# Swapping side chains on a minibinder against a Chloroflexota protein

The starting design is a 68-residue minibinder with two helices. Its target is a pyridoxamine 5'-phosphate oxidase N-terminal domain-containing protein from Chloroflexota.

Target sequence: MPRPAVTGIDPTPFLTIVLPPILNGGLGRMLVVDWAEFTRQVPDLAASGLRLLGAKGDLIGFIATVARDGRPRMAPVCPILTQGAIYLSVGQDTPKRSDLANDGRYVLHAFLGRSDEEFQVSGRATSVTDAGEKGMVHSAIAFTFDRTDPVFVLDIQRGYWSYWENAGLPGTYPVKKRWSAE

Starting binder: RRLFGLDFEELTFDEFAEMFEKAFRRAFGNFDFPEDEEYMEEARRELRRDFEEFMRMMRRRKGAREER

Backbone model:
């Protein structure tokens, strides 16, 4: 069913999220891929992703989410890489928290730098409800974190990296690398 | 030029919103967005809430690094 044009935002083309096949019960099993497994499968993509997300030291990026009316929203975030996974700690009263709680589809994109080099991962975010897991995430962020802030963990379904070979020189050209969980 | 190279710890919302609008149009330029003033004002208020939370996190991270 097409999404209504008057409300009137179809996030599907931007998010480019395609759910993996479900292999449980006959159609497929969804593979859960955290950052550690993403790194194991595509170490060059993962290394480039960390470099771009961490270009200013700490990890920062943009997250694209789906608003309740179906429109895309984009917001800055500070991803937290700990225990092999990327987490988001987000304020209770933020639009990104509300979006992710209602619809977990996301794209995490590194900020654009001077070279037009790009990195993103996409997939599903889910709420972390286990108190022990939340506590370990909070401990990884030191004392600057409000322990009542919701925490989401990112399942990675797709990765994308592009860069310019010979950037800034004659004959420069783009190189694009893609990965999908399967 | 300071697009995406801005010092996030000292960034104002107006500076961020300008950078963000360019990035957003690049990503979603083909969507048919409502252009009425009320819709745009609400979208800007929503972005401000997300921006303020991000700035708090950035400042807390910077403070923690400097204390070490």
């Amino acid at each position: 069913m097409p999404r209504p044009a008057v409300t009137g935002i179809d996030p599907t083309p931007f998010l480019t999220i395609v759910l993996p096949p479900i292999l449980n019960g006959g159609l497929g099993r969804m593979l859960v891929v955290d950052w550690a497994e993403f790194t194991r499968q595509v170490p060059d993509l993962a290394a480039s992703g960390l470099r771009l997300l961490g270009a200013k030291g700490d990890l920062i990026g943009f997250i694209a989410t789906v608003a309740r009316d179906g429109r895309p929203r984009m917001a800055p975030v500070c991803p937290i890489l700990t225990q092999g996974a990327i987490y988001l700690s987000v304020g209770q009263d933020t639009p990104k928290r509300s979006d992710l709680a209602n619809d977990g589809r996301y794209v995490l994109h590194a900020f654009l730098g001077r070279s037009d080099e790009e990195f993103q991962v996409s997939g599903r975010a889910t709420s972390v409800t286990d108190a022990g897991e939340k506590g370990m995430v909070h401990s990884a962020i030191a004392f600057t974190f409000d322990r009542t802030d919701p925490v989401f963990v990112l399942d990675i379904q797709r990765g994308y990296w592009s860069y310019w070979e010979n950037a800034g020189l004659p004959g420069t050209y783009p190189v694009k690398k893609r990965w999908s969980a399967e | 030029r300071r697009l995406f190279g801005l010092d996030f710890e000292e960034l104002t919302f107006d500076e961020f919103a300008e950078m963000f609008e360019k990035a957003f149009r690049r990503a979603f330029g083909n969507f048919d967005f409502p252009e009425d003033e009320e819709y745009m004002e609400e979208a800007r208020r929503e972005l401000r809430r997300d921006f303020e939370e991000f700035m708090r996190m950035m400042r807390r991270r910077k403070g923690a690094r400097e204390e070490r």

The binder's first helix lays Phe16, Phe20, Phe24 and Phe28 across a hydrophobic surface that includes target Phe62, Pro72, Met74 and Pro76. On the second helix, Glu46, Asp50 and Glu53 form salt bridges with a basic patch of target Arg71, Arg73 and Lys96, while binder Phe54, Met57 and Met58 gather around target Cys78.

All structures and binding changes here are computed rather than measured. Each mutant is built from, and compared with, the best design so far, called the reference.

## F20W, R61V and R68M

Together, F20W, R61V and R68M leave predicted binding about the same. Binder Trp20 keeps the packing against target Phe62 and Met74 and adds a hydrogen bond to the latter's backbone. Binder Val61 gives up arginine's hydrogen bonds and rests on target Phe143, while position 68 stays unengaged. Gains and losses may cancel, and the reference stands.

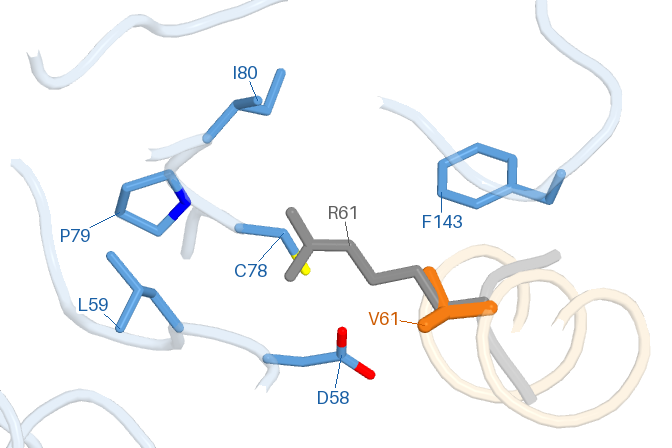
R61V, with the old side chain gray, the new one orange and target residues, including Asp58, Cys78 and Phe143, blue. Dashes in these pictures mark polar contacts in a single prediction; the discussion ignores those that don't recur across predictions.

## F16I, D32W and F51D

In the presence of F16I, D32W and F51D, predicted binding appears greatly diminished. The mutant cannot be placed reliably, so any explanation is tentative. Binder Phe16 loses the ring that covers target Pro76. Binder Phe51 hardly reaches the target, but a charge there might disturb the binder's own fold.

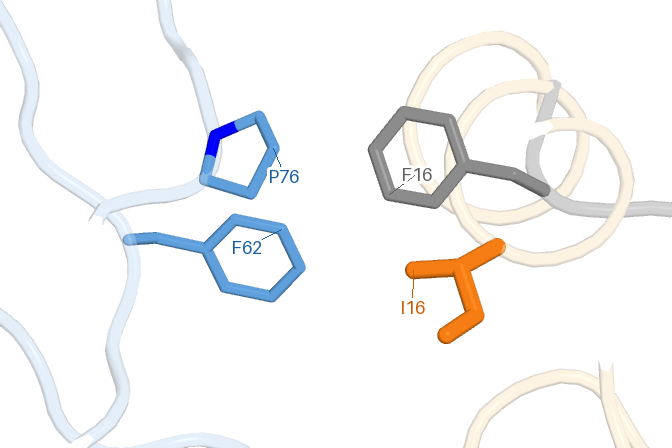
F16I overlaid on the reference pose, beside target Phe62 and Pro76.

## R26E, E46D and F54Y

The R26E, E46D, F54Y mutant is predicted to bind worse than the reference, and its position is uncertain. Binder Phe54 normally sits among target Ile60, Pro76, Val77 and Cys78, where a hydroxyl may be unwelcome. Reversing a charge near target Glu118 or shortening the acid at position 46 could also contribute.

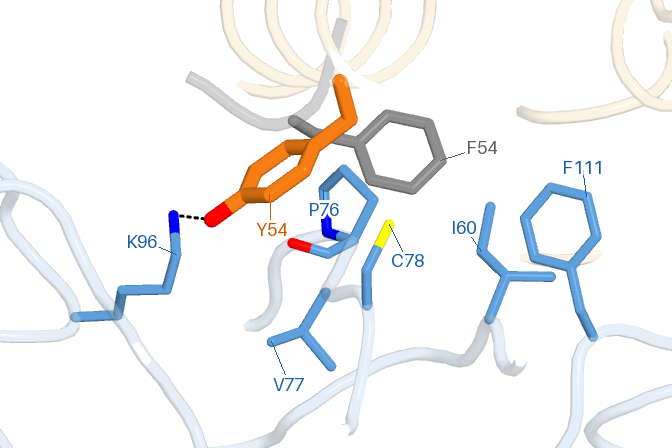
F54Y among target Ile60, Pro76, Val77 and Cys78.

## F16V, F20D and A43L

As a result of F16V, F20D and A43L, predicted affinity falls, and no dependable arrangement emerges. Two rings disappear from the first helix. Binder Asp20 would bring a charge against target Phe62 and Met74, which probably cannot repay the cost of stripping away its water.

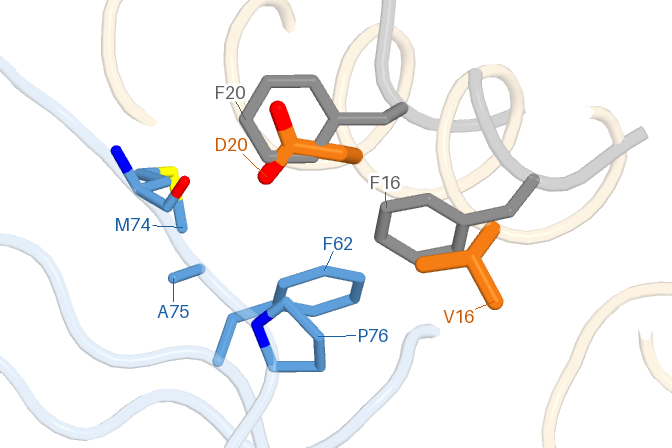
F20D and F16V with target Phe62, Met74 and Pro76.

## F16L, F24V and R60F

The swaps F16L, F24V and R60F make modelled binding worse and leave the docking unclear. In the reference, binder Phe16 and Phe24 cover target Pro76 and Met74, while binder Arg60 only grazes the target. The smaller replacements are still hydrophobic, suggesting that size or shape matters too.

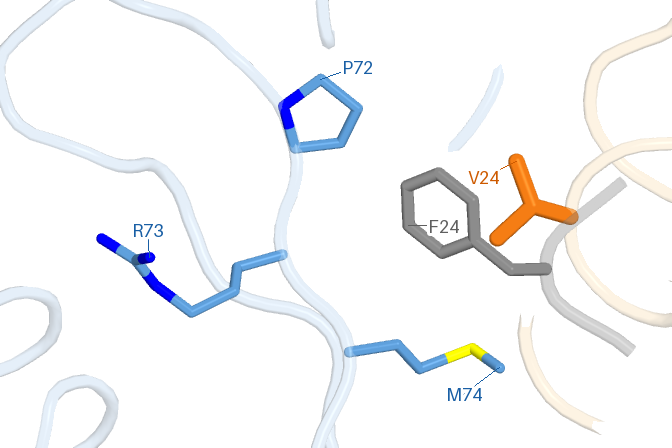
F24V overlaid on the reference pose, near target Pro72, Arg73 and Met74.

## F4D, A23L and E53M

With F4D, A23L and E53M present, computed binding appears diminished. The new contacts cannot be trusted, but methionine cannot keep binder Glu53's salt bridge to target Lys96. Position 4 also loses the ring that lies against target Phe62, Phe111 and Leu112. No single swap can be blamed.

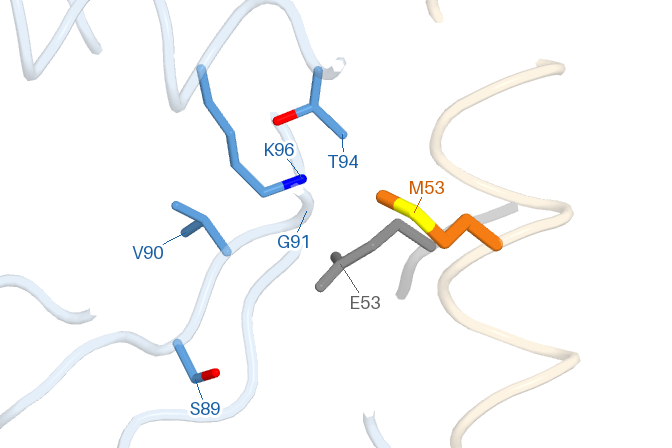
E53M beside target Val90, Gly91, Thr94 and Lys96.

## F8M, F31H and F33E

Set against the reference, the F8M, F31H, F33E mutant is predicted to bind worse, with no convincing placement. All three swaps remove loop phenylalanines. Binder Phe8 normally meets target Ile60 and Phe111, and binder Phe31 meets target Ile9 and Pro72, so these loops may help anchor the helices.

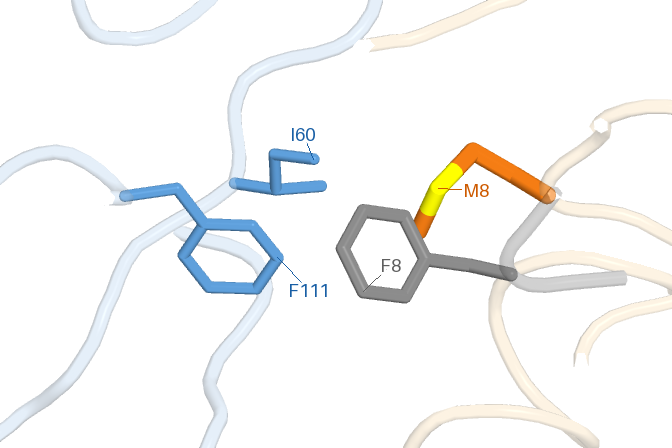
F8M next to target Ile60 and Phe111.

## A23V, A43M and M57I

As a result of A23V, A43M and M57I, predicted affinity is gained. Where binder Ala23 only brushes the surface, valine reaches target Phe62, Met74, His109 and Leu112, plausibly filling a gap. Binder Ile57 stays on target Cys78 and trades target Ile141 for Phe143, while binder Met43 makes no lasting contact. The binder also shifts, so credit is hard to assign. All three swaps enter the reference.

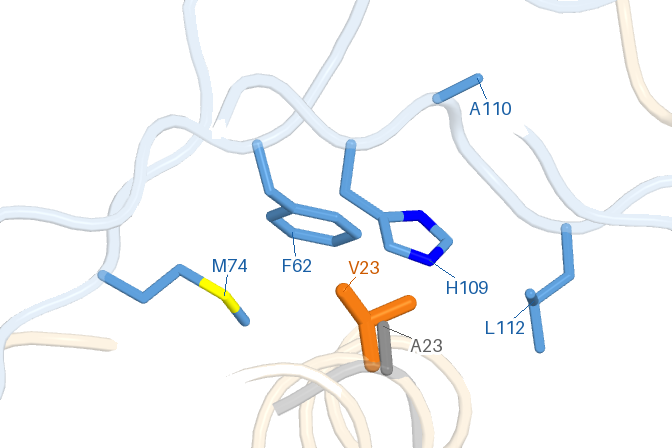
A23V, with the old binder overlaid on the new pose, among target Phe62, Met74, His109 and Leu112.

## R2Y, R61Y and A64I

Introducing R2Y, R61Y and A64I makes predicted binding worse. Binder Tyr2 stays free, and Ile64 gains packing on target Ala142 and Phe143. However, binder Tyr61 lacks arginine's hydrogen bonds to the backbone of target Asp58 and Leu59. The binder also moves, pulling its Phe54 off target Cys78, and such losses may outweigh the added packing.

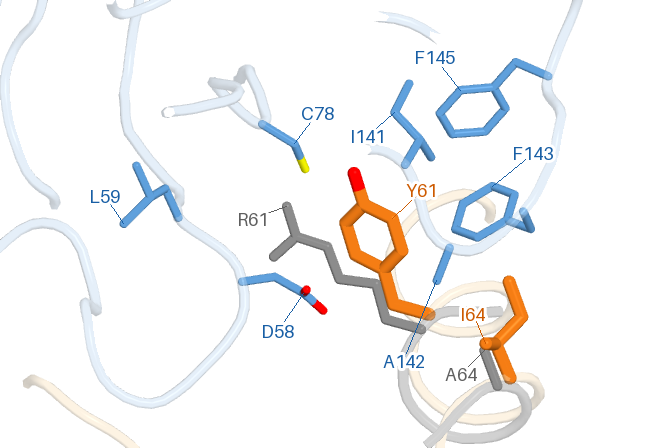
R61Y and A64I near target Asp58, Cys78, Ala142 and Phe143.

## F4Y, L6I and E46I

In the presence of F4Y, L6I and E46I, modelled binding appears essentially unaffected. Binder Tyr4 settles against target Leu112 and Gly113, binder Ile6 finds no steady partner, and position 46 loses its salt bridge to target Arg73. That bridge may be modest in value or offset by the new packing. The swaps are not kept.

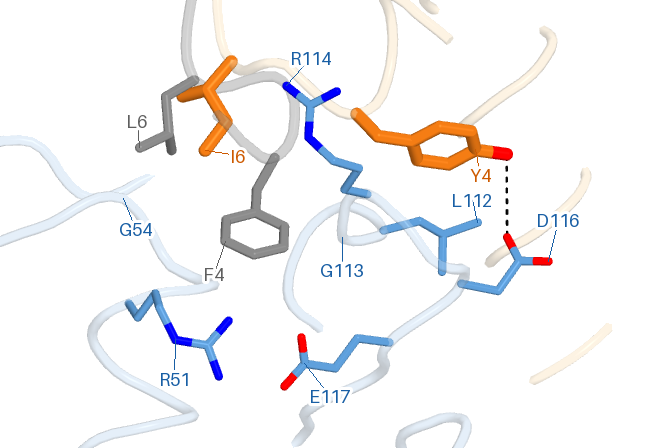
F4Y and L6I with target Leu112, Gly113 and Arg114.

## R2Q, A27W and P34F

The R2Q, A27W, P34F mutant is computed to bind worse than the reference. Of the new residues, only Trp27 on the first helix engages, touching target His109 and Gln120. Meanwhile, binder Phe31 leaves target Pro72. The large indole may fit awkwardly, though the loop swaps could act indirectly.

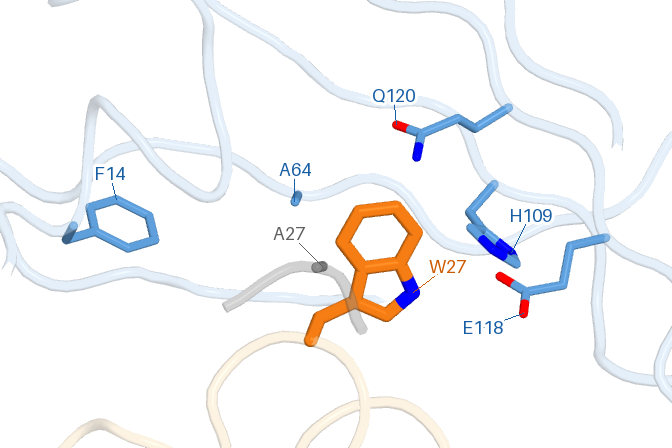
A27W near target Phe14, His109 and Gln120.

## R2N, A27V and P34D

Through R2N, A27V and P34D, the binder gains predicted affinity. Its Val27 nestles against target Val107 and His109, suggesting that these strands suit a compact hydrophobic group better than tryptophan. Neither loop swap makes steady contact, although nearby binder Asp36 gains a salt bridge to target Arg71. This mutant becomes the reference.

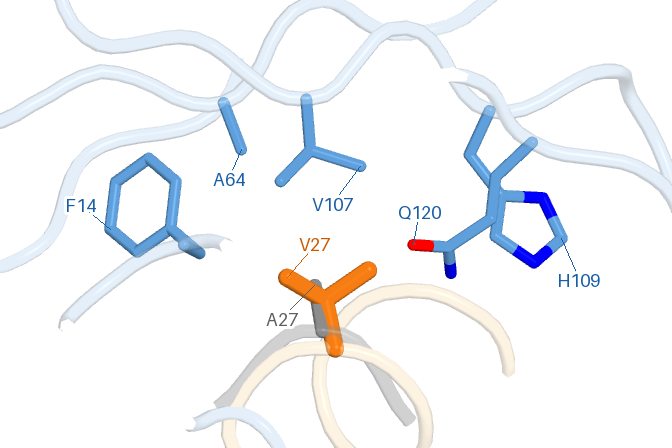
A27V beside target Val107 and His109.

## F4D, F33Y and D50E

Adding F4D, F33Y and D50E makes predicted binding better. Binder Glu50, one carbon longer than aspartate, reaches target Lys96 and Ala75, restoring a salt bridge and packing seen at the start. Binder Asp4 trades hydrophobic contact for a salt bridge with target Arg114, while binder Tyr33 stays unengaged. The pose shifts, and the binder's N-terminus gains contacts.

All three swaps are carried forward. F4D also appears in an earlier losing mutant, a reminder that a group's outcome need not apply to each member.

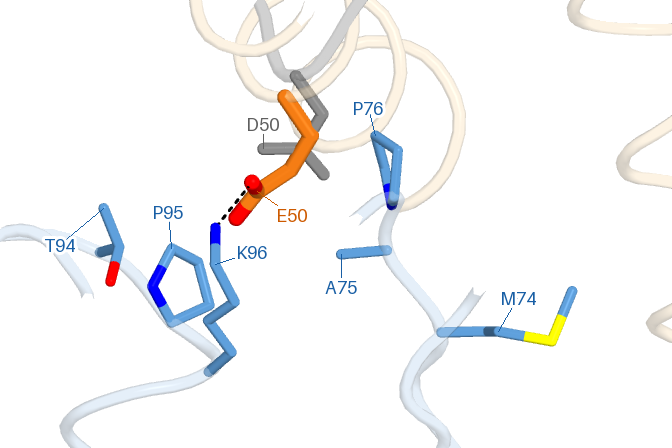
D50E with target Ala75, Pro76 and Lys96.

## L3T, F16R and Y39W

With L3T, F16R and Y39W in place, predicted binding appears diminished. Binder Leu3 tucks among target Leu52, Ala55, Phe111 and Leu112, but the smaller, polar threonine lets go. Binder Arg16 likewise abandons target Phe62 and Pro76. Since binder Trp39 preserves tyrosine's contacts, the first two swaps are the likelier causes.

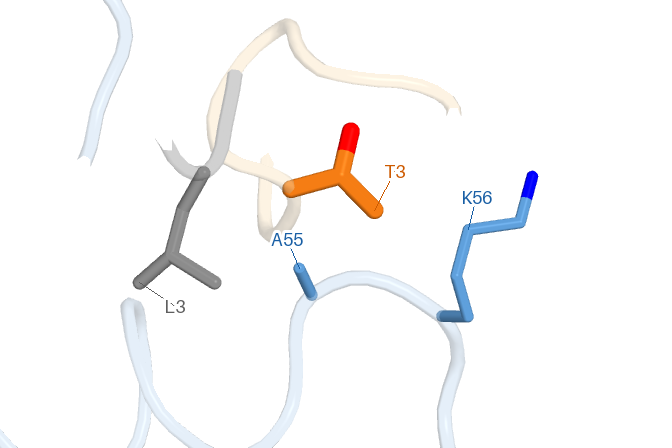
L3T, with the old binder overlaid on the new pose, near target Ala55 and Lys56.

## F20T, F31L and E50M

Compared with the reference, the F20T, F31L, E50M mutant is predicted to bind far worse. Binder Thr20 loses target Met74, and binder Leu31 loses target Pro72. Methionine at position 50 finds hydrophobic partners but forfeits the salt bridge to target Lys96. Weakening several anchors together may explain the large drop.

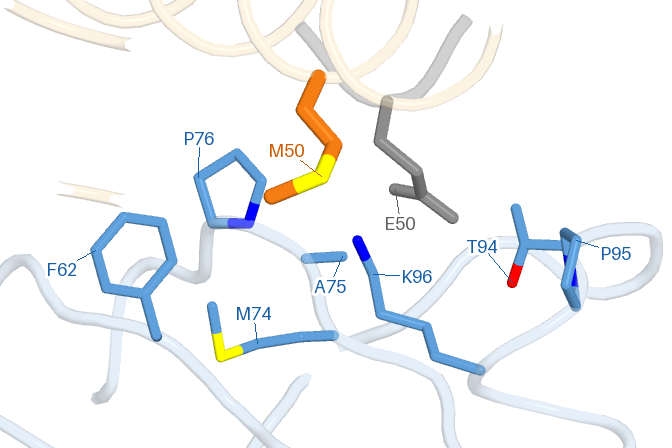
E50M among target Phe62, Met74, Pro76 and Lys96.

## M19L, F20W and Y39E

As a result of M19L, F20W and Y39E, predicted affinity is neither clearly gained nor lost. Binder Trp20 again hydrogen-bonds to the backbone of target Met74. Binder Leu19 retains only target Phe111, and binder Glu39 loses tyrosine's hold on target Arg71 and Pro72. These changes may balance, and the reference is retained.

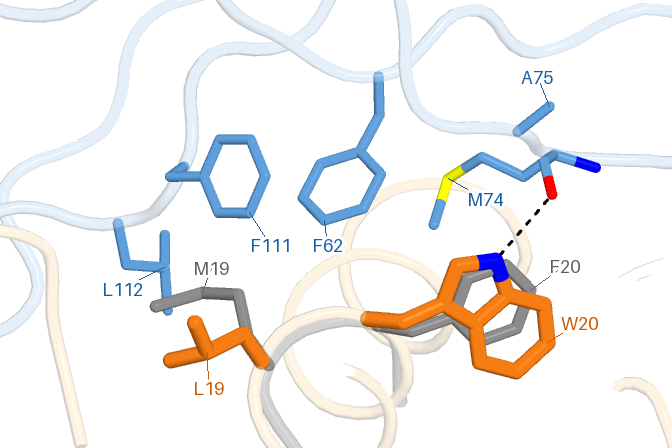
F20W and M19L near target Phe62, Met74, Phe111 and Leu112.

## The resulting design and what the target wants

The best design is the reference established by F4D, F33Y and D50E, which also carries R2N, A23V, A27V, P34D, A43M and M57I. It is predicted to bind far better than the start, with a confidently modelled interface.

Final binder: RNLDGLDFEELTFDEFAEMFEKVFRRVFGNFDYDEDEEYMEEMRRELRREFEEFMRIMRRRKGAREER

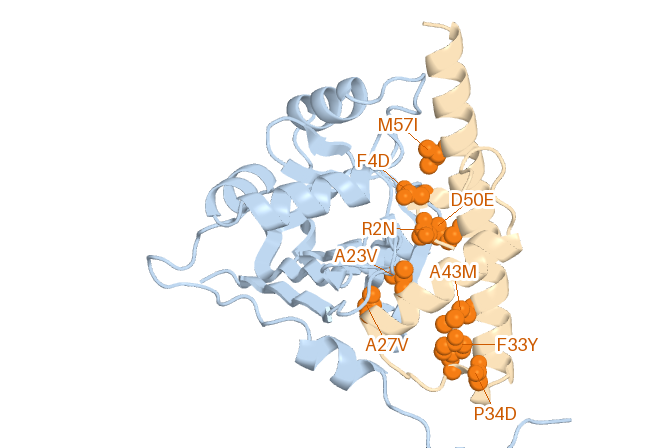
The final complex, with the target pale blue, the binder pale orange and side chains that differ from the start as orange spheres.

Because swaps come in groups, preferences at single positions remain inferences. The predictions favor an aromatic face at binder positions 16, 20, 24 and 28 over the target's hydrophobic strands, supported by binder Phe8, Phe31 and Phe54. They also favor compact valines at 23 and 27 beside target His109, and hydrophobic side chains at binder Leu3 and Ile57.

Around this core, they favor charges that reach a partner: binder Glu50 to target Lys96, binder Asp4 to target Arg114, and binder Arg26 to target Asp116 and Glu118. Binder Glu46 and Arg61 also form salt bridges, though each is replaced in one mutant without a net predicted cost.

The predictions argue against smaller or charged replacements for the central rings, a bulky residue at 27 and a small polar one at 3. Every mutant that replaces binder Phe16 is predicted to bind worse.